Designing a minibinder against a phage protein

The target is a phage protein with this sequence: MGLMDLVKKAFLGATDEENRKNKAKMRAIFNESVPNGDDYKLIYCHSEDTTNAVVVKVTKHNNFIVGYKEGEVVVIPVNPDLLDYGKAIIFNRKNESHTDASFGFCKVSNPETTLYFHPITYEPALGGKGKYSVAVTQSSVEVSEFKKFFKKGL

The starting binder has 89 residues: SNEMERLLRSIENLKKILADFKENVKSEKNKRVVEELQKIAEKLEEMAKRGEGDTEEFKRLARKIARTLQEIAGDPKEVGYDVEILELN

Here is the predicted structure of the unmutated complex.
Amino acid sequence: MGLMDLVKKAFLGATDEENRKNKAKMRAIFNESVPNGDDYKLIYCHSEDTTNAVVVKVTKHNNFIVGYKEGEVVVIPVNPDLLDYGKAIIFNRKNESHTDASFGFCKVSNPETTLYFHPITYEPALGGKGKYSVAVTQSSVEVSEFKKFFKKGL
Amino acid sequence: SNEMERLLRSIENLKKILADFKENVKSEKNKRVVEELQKIAEKLEEMAKRGEGDTEEFKRLARKIARTLQEIAGDPKEVGYDVEILELN
């Protein structure tokens, strides 16, 4: 990786090659986990949970592949490097699910589970929190469509 | 007292953090280290219940947990946590 690539990554987030690779990996994970996965639009999302205790402040970084289509949201928790992932969580009217979007976050819930997250746009490569997520670039159009879908509800 | 209750709640949070680390660390070495920290957190709770939460031994054990968690979170193979050490002033 040359100096110009480092400067681009620090300023613009993911390089085009990194972004394409990571999005392809996310699609592969989603389609492996979800039948007819190509029917879903995907957004990479993040949340931070902070706990203070005695002598530490610990922030847990959570990453999600979020797939959506009319009437359904599927969330797959993933580790920051995309080498491991959890069970797909399905949200639709059959399990009394709801979505919403507010300033700074999206929410999806059913009677058993509530998740908050926000779409990742990009992070600086140098000195940022890139070790807590893979680098992706998601367009303002993709993010806007995602938030509009969540605001509309299931 | 309110001060005792706050300290015990803070130790309970620490125990929850340690349980989450144990669930999520990838290396067996780190998992065994977290298990040792859990034993120290139990000792901190016992000390707090005896009114020993302001002793140098309590502070030493608490700092050991904090530094060790920070070392685990800094391991390139262990991702997903950011650990900041707080002062016990």

The site centers on target residues T51 to N62, two strands joined by a loop carrying V54 and V55. The binder's strand pairs with this stretch through backbone hydrogen bonds, while its first and third helices lie against the side chains. Target P77 to G86 and Y132 are nearby.

All structures and changes in binding here are computed, and none is confirmed by measurement. Each step makes one mutation in the baseline, the best binder so far.

Could Y81N weaken the interaction with the target? Yes, it is predicted to, so the baseline stays. In the binder's strand, Y81 rests against target K60, whereas asparagine meets target P80. The binder shifts, and its D82 replaces its D20 as the salt bridge partner of target K60. The aromatic ring may help hold the original arrangement.

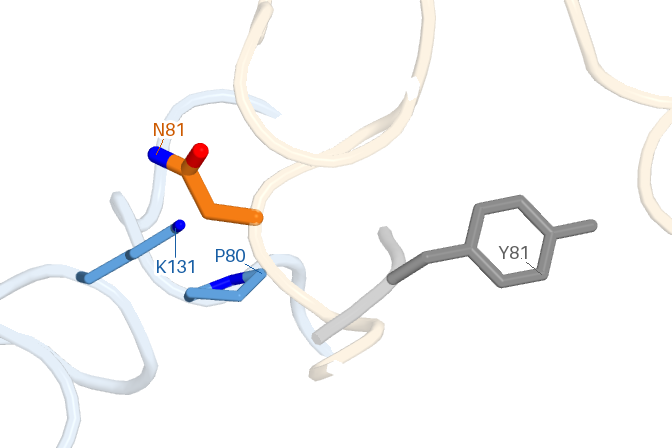
Y81N near target P80 and K131, with the old binder overlaid on the new pose, the old side chain gray, the new one orange and target residues blue. Each close-up shows one of several predicted models, with close polar atoms joined by dashes; the text goes by what most predictions agree on, which may be fewer bonds.

What is the expected binding outcome of K16R? Probably unchanged binding, so lysine stays. K16, in the binder's first helix, has no lasting contact with the target, and arginine only grazes target T51. The swap preserves the charge at an apparently peripheral position.

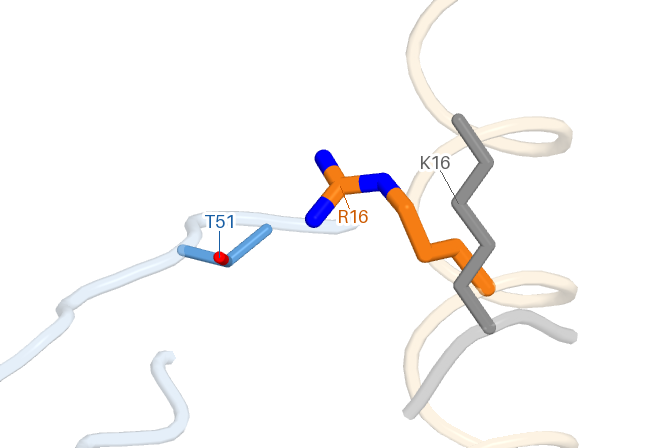
K16R beside target T51.

Should I prioritize L86E when choosing which binders to make? No, predicted binding falls. Binder L86, in the loop after the strand, lies against target V55, V56 and K57 and forms a backbone hydrogen bond with V55. Glutamate loses that packing and bonds to the backbone of target K57 instead, as the binder shifts. A charged side chain probably suits this largely nonpolar patch poorly.

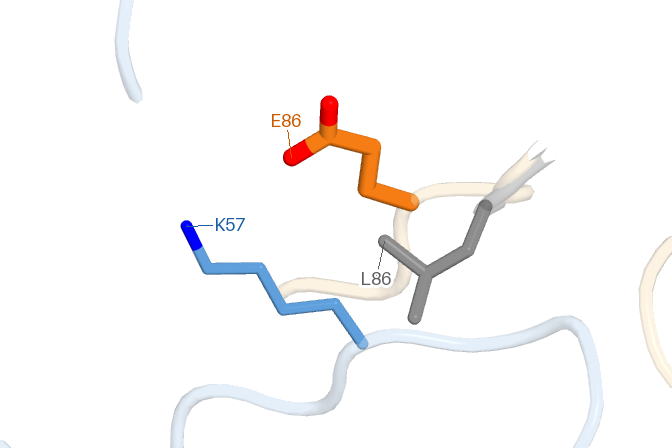
L86E and target K57, with the old binder overlaid on the new pose.

True or false: with E84Q, the binder no longer binds as well as the baseline. False; it is predicted to bind about as well, and the baseline stands. Glutamine gives up this strand position's salt bridge with target K57, but rests against that lysine and keeps the backbone hydrogen bond. The charge itself therefore seems dispensable.

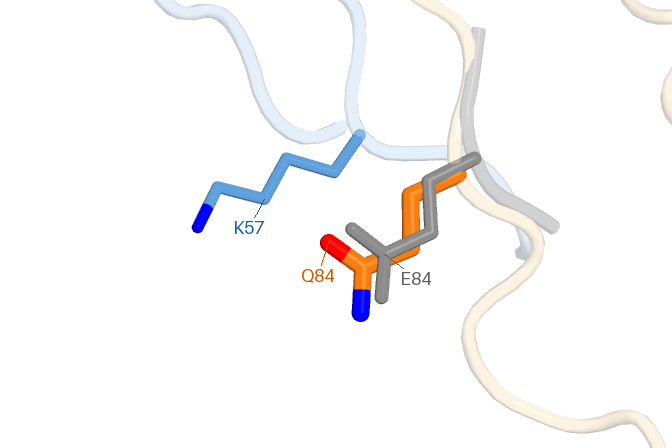
E84Q beside target K57.

Would I11M leave the binder binding any differently from the baseline? No, essentially no difference is predicted, and isoleucine stays. Either side chain in the first helix merely brushes target V54, so the more flexible methionine adds no real contact.

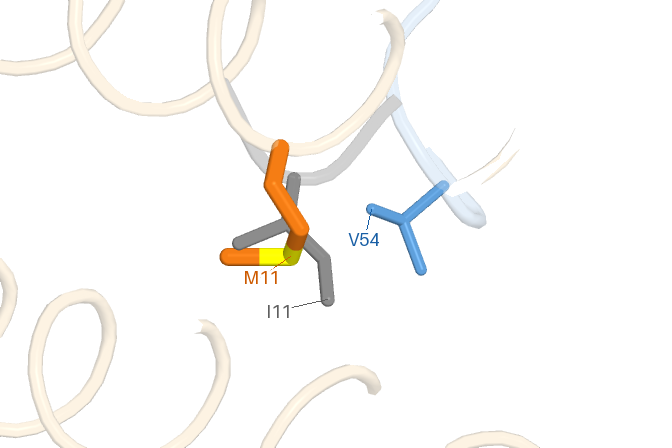
I11M near target V54.

Could N13S weaken the interaction? Unlikely; it is expected to stay similar, and the mutation is not kept. Binder N13, in the first helix, sits against target T51 and A53 and hydrogen bonds to the backbone of target N52. The shorter serine hardly reaches these three. The contacts do not explain why this costs so little.

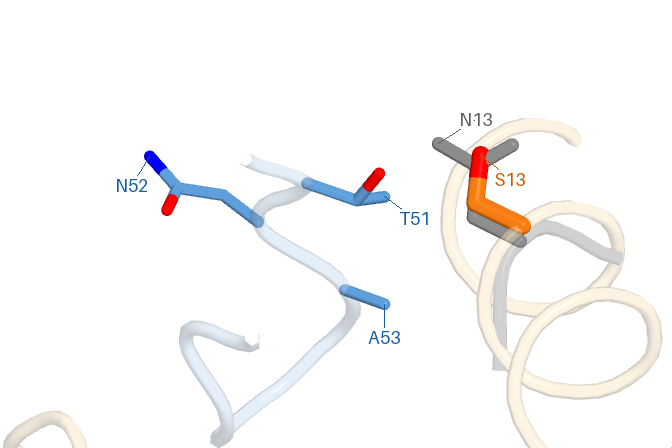
N13S with target T51, N52 and A53.

What is the expected outcome of P76T? Probably improved binding, and this becomes the baseline. Binder P76, in the loop before the strand, makes no consistent target contact, while threonine forms a backbone hydrogen bond to target N79. Binder K77 also gains a backbone bond to N79 and meets target D84 and Y85, although binder V79 leaves target P80. Removing proline frees a backbone NH and relaxes the chain, which may let the loop settle onto the target.

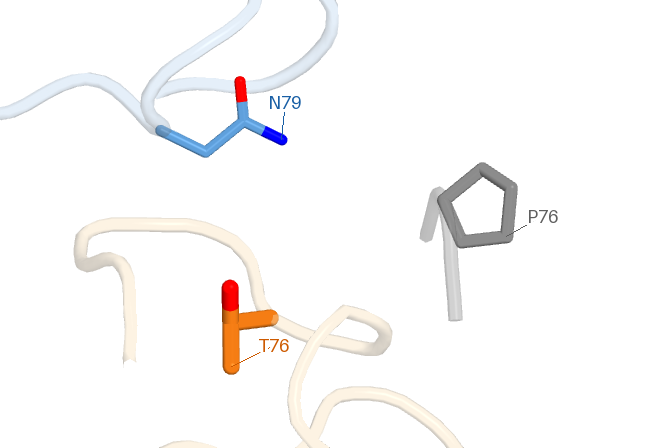
P76T and target N79, with the old binder overlaid on the new pose.

Should I prioritize F21L on this baseline? No, modelled binding falls. F21, in the binder's first helix, only skims target V58, and leucine has no stable contact. Binder D20 also loses its packing against target K60, and binder K77 loses its backbone bond with target N79 and contact with target Y85. The ring may support the surrounding interface indirectly.

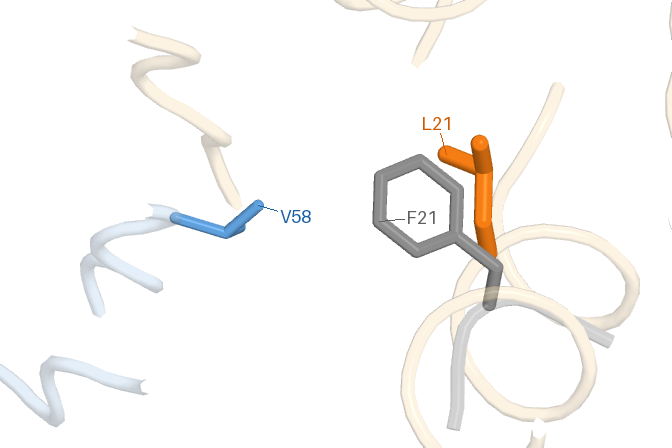
F21L near target V58.

True or false: with E84V, the binder no longer binds as well. True, it is predicted to bind less well, so glutamate stays. Valine keeps the backbone bond with target K57 but no longer lies against that residue, and binder K77 loses contacts with target N79, D84 and Y85. A short, branched side chain may lack the reach of glutamate or glutamine.

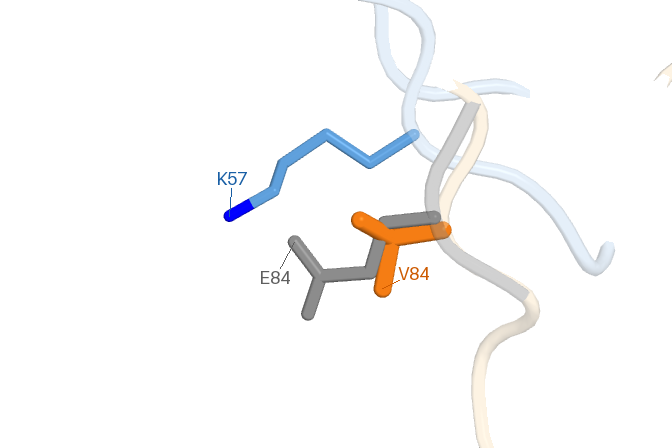
E84V beside target K57.

Would V83I make the binder bind any differently? Yes, more weakly by prediction, so it is dropped. In the binder's strand, V83 touches target V58, and isoleucine reaches target V56 too. However, binder K77 loses its backbone bond with target N79 and contact with target Y85. The extra bulk may disturb the fit of the preceding loop.

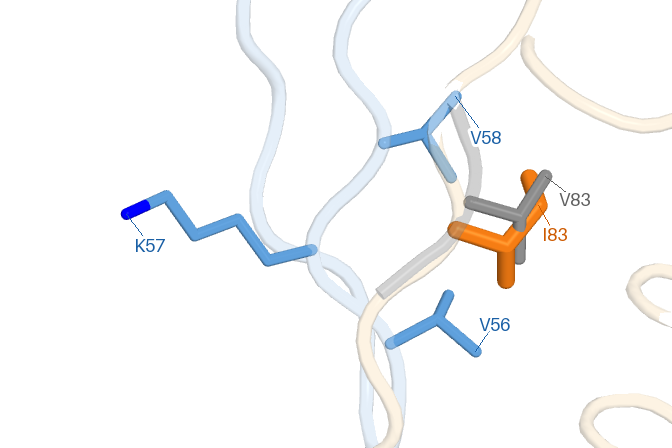
V83I with target V56, K57 and V58.

Could E78I weaken the interaction? Unlikely; it is predicted to strengthen it, and it joins P76T in the baseline. In the binder's loop, E78 touches target P77 and G86, whereas isoleucine nestles against target P77, V78, D84 and Y85. Binder Y81 also reaches target V58. Broader nonpolar packing, with less negative charge near target D84, plausibly outweighs the loss of that aspartate's salt bridge with binder K26.

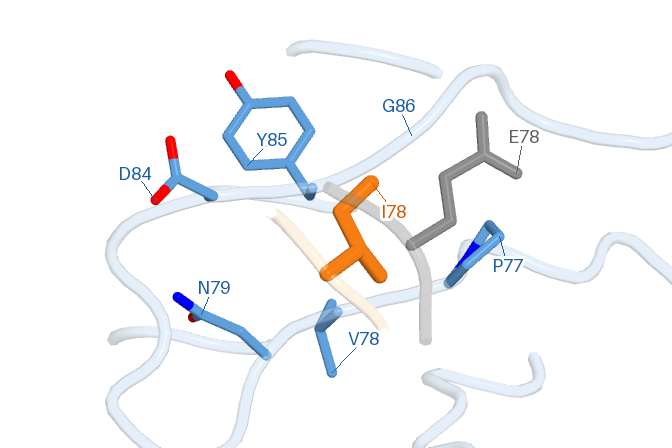
E78I among target P77, V78, N79, D84, Y85 and G86.

What is the expected outcome of K77Y? Probably unchanged binding, so lysine remains. Both residues in this binder loop touch target D84 and bond to target N79 through their own backbone, which may explain the tolerance. Binder Y81 loses contact with target V58 at no evident cost.

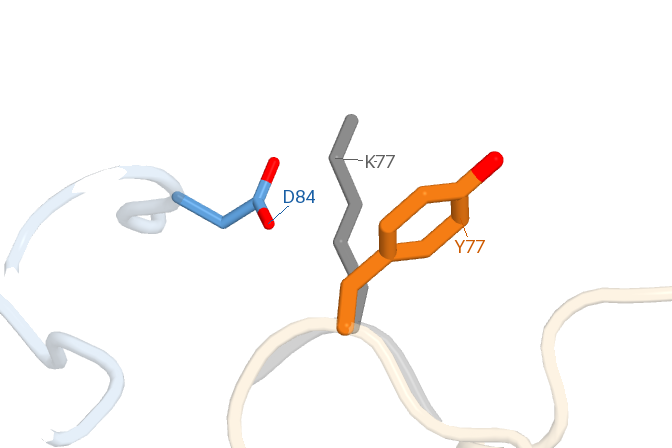
K77Y beside target D84.

Should I prioritize L14Y? There is no particular reason to; predicted binding is about the same. L14, in the binder's first helix, touches target A53, and tyrosine adds target V54 and V56, while binder Y81 leaves target V58. Touching more residues does not necessarily improve a design.

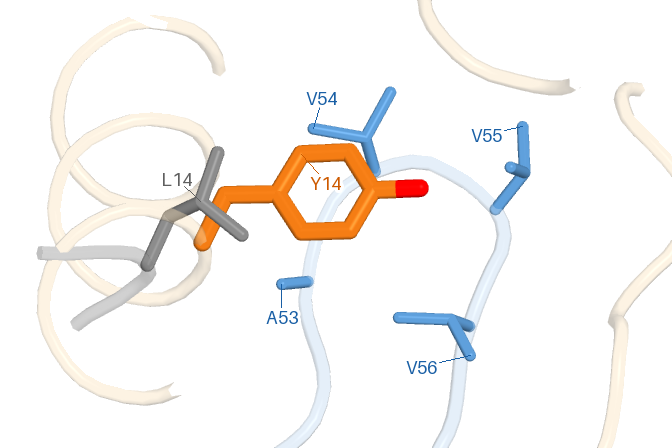
L14Y with target A53, V54, V55 and V56.

True or false: with D82P, the binder no longer binds as well. True, predicted binding is far weaker, and the mutation is discarded. This strand position keeps a backbone bond with target T59, but its packing moves from target Y132 to T59. Binder S10 and F58 stop packing against target V54, and binder K77 loses its bond to target N79. Proline's rigid ring and missing NH probably distort the paired strand, with effects across the interface.

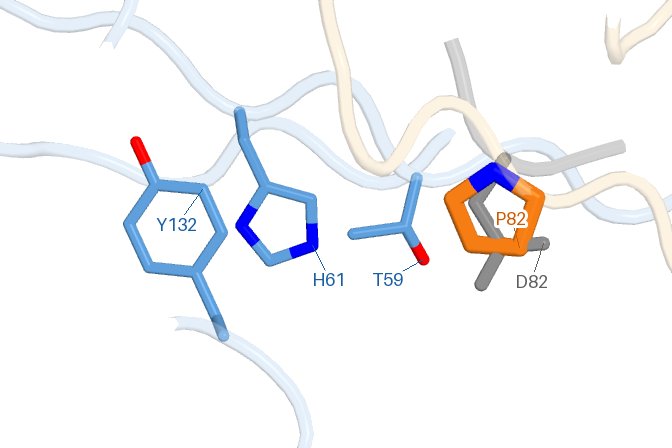
D82P with target T59, H61 and Y132.

Would I17M change how well the binder binds? No, computed binding is essentially the same, and isoleucine stays. From the binder's first helix, I17 touches target T51 and V58, while methionine keeps only V58. A nonpolar contact with that valine may be enough.

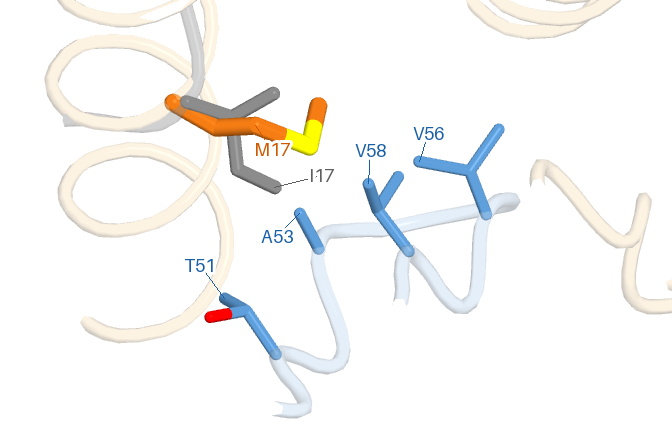
I17M with target T51, A53, V56 and V58.

Could A66M weaken the interaction? Unlikely; it is expected to stay similar, so the baseline holds. A66, in the binder's third helix, touches target V56, and methionine extends to target V55 as well. Binder V83 and L86 gain contacts while binder Y81 loses one. There seems to be room for bulk here, but little reward.

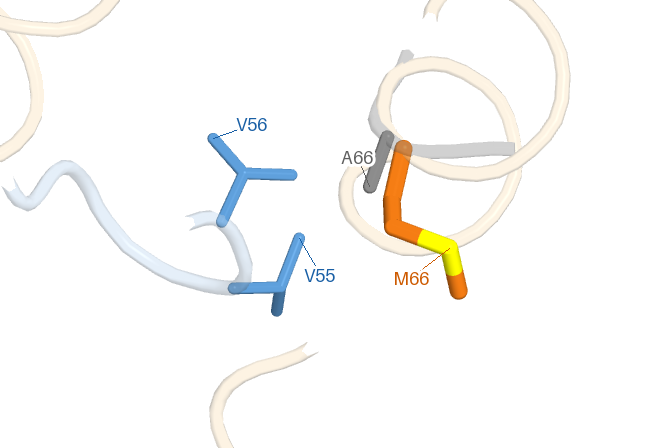
A66M beside target V55 and V56.

What is the expected outcome of E84Y? Probably diminished binding, so it is set aside. Tyrosine retains the backbone bond and packing with target K57 but loses the salt bridge. Since glutamine is tolerated on an earlier baseline, charge alone is an unlikely explanation. As with valine, binder K77 loses its bond to target N79, suggesting that side chain shape here influences how the loop sits.

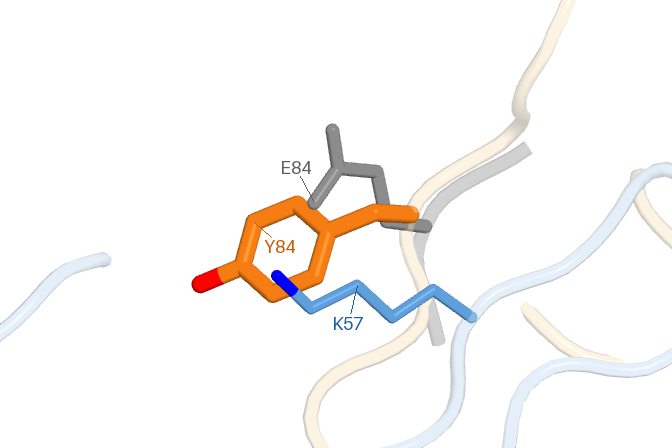
E84Y beside target K57.

Should I prioritize R63K? Nothing argues for it; modelled binding is essentially unchanged, and arginine stays. Both residues are positively charged, and from the binder's third helix each makes only glancing contact with target V55.

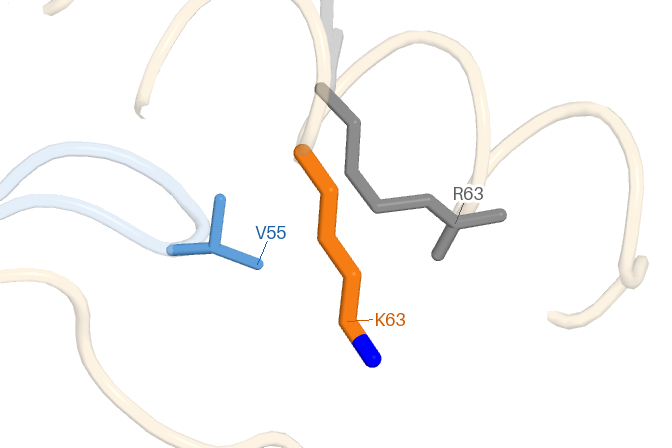
R63K near target V55.

The best design carries P76T and E78I: SNEMERLLRSIENLKKILADFKENVKSEKNKRVVEELQKIAEKLEEMAKRGEGDTEEFKRLARKIARTLQEIAGDTKIVGYDVEILELN

It is predicted to bind far better than the starting binder, and its interface is modelled with confidence.

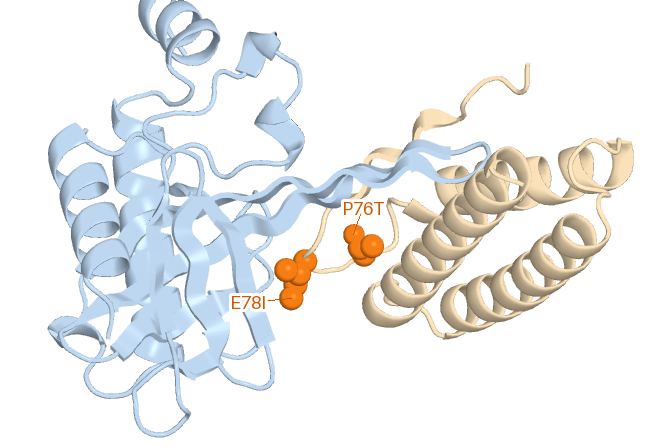
The final complex, with the target pale blue, the binder pale orange and the side chains changed by P76T and E78I as orange spheres.

The predictions favor a binder whose G80, D82, E84 and L86 pair through the backbone with target H61, T59, K57 and V55, respectively. Along that binder stretch they favor tyrosine at 81, a compact valine at 83, a flexible polar residue such as glutamate or glutamine at 84, and nonpolar leucine at 86. The binder's helices cover target A53 to V58 with mostly nonpolar contacts and tolerate several substitutions, though phenylalanine is preferred to leucine at 21.

The predicted gains come from the binder loop before the strand, where threonine in place of proline at 76 and a hydrophobic isoleucine at 78 help engage the target around N79, D84 and Y85. The predictions argue against asparagine at binder position 81, isoleucine at 83, valine or tyrosine at 84, glutamate at 86 and, above all, proline at 82.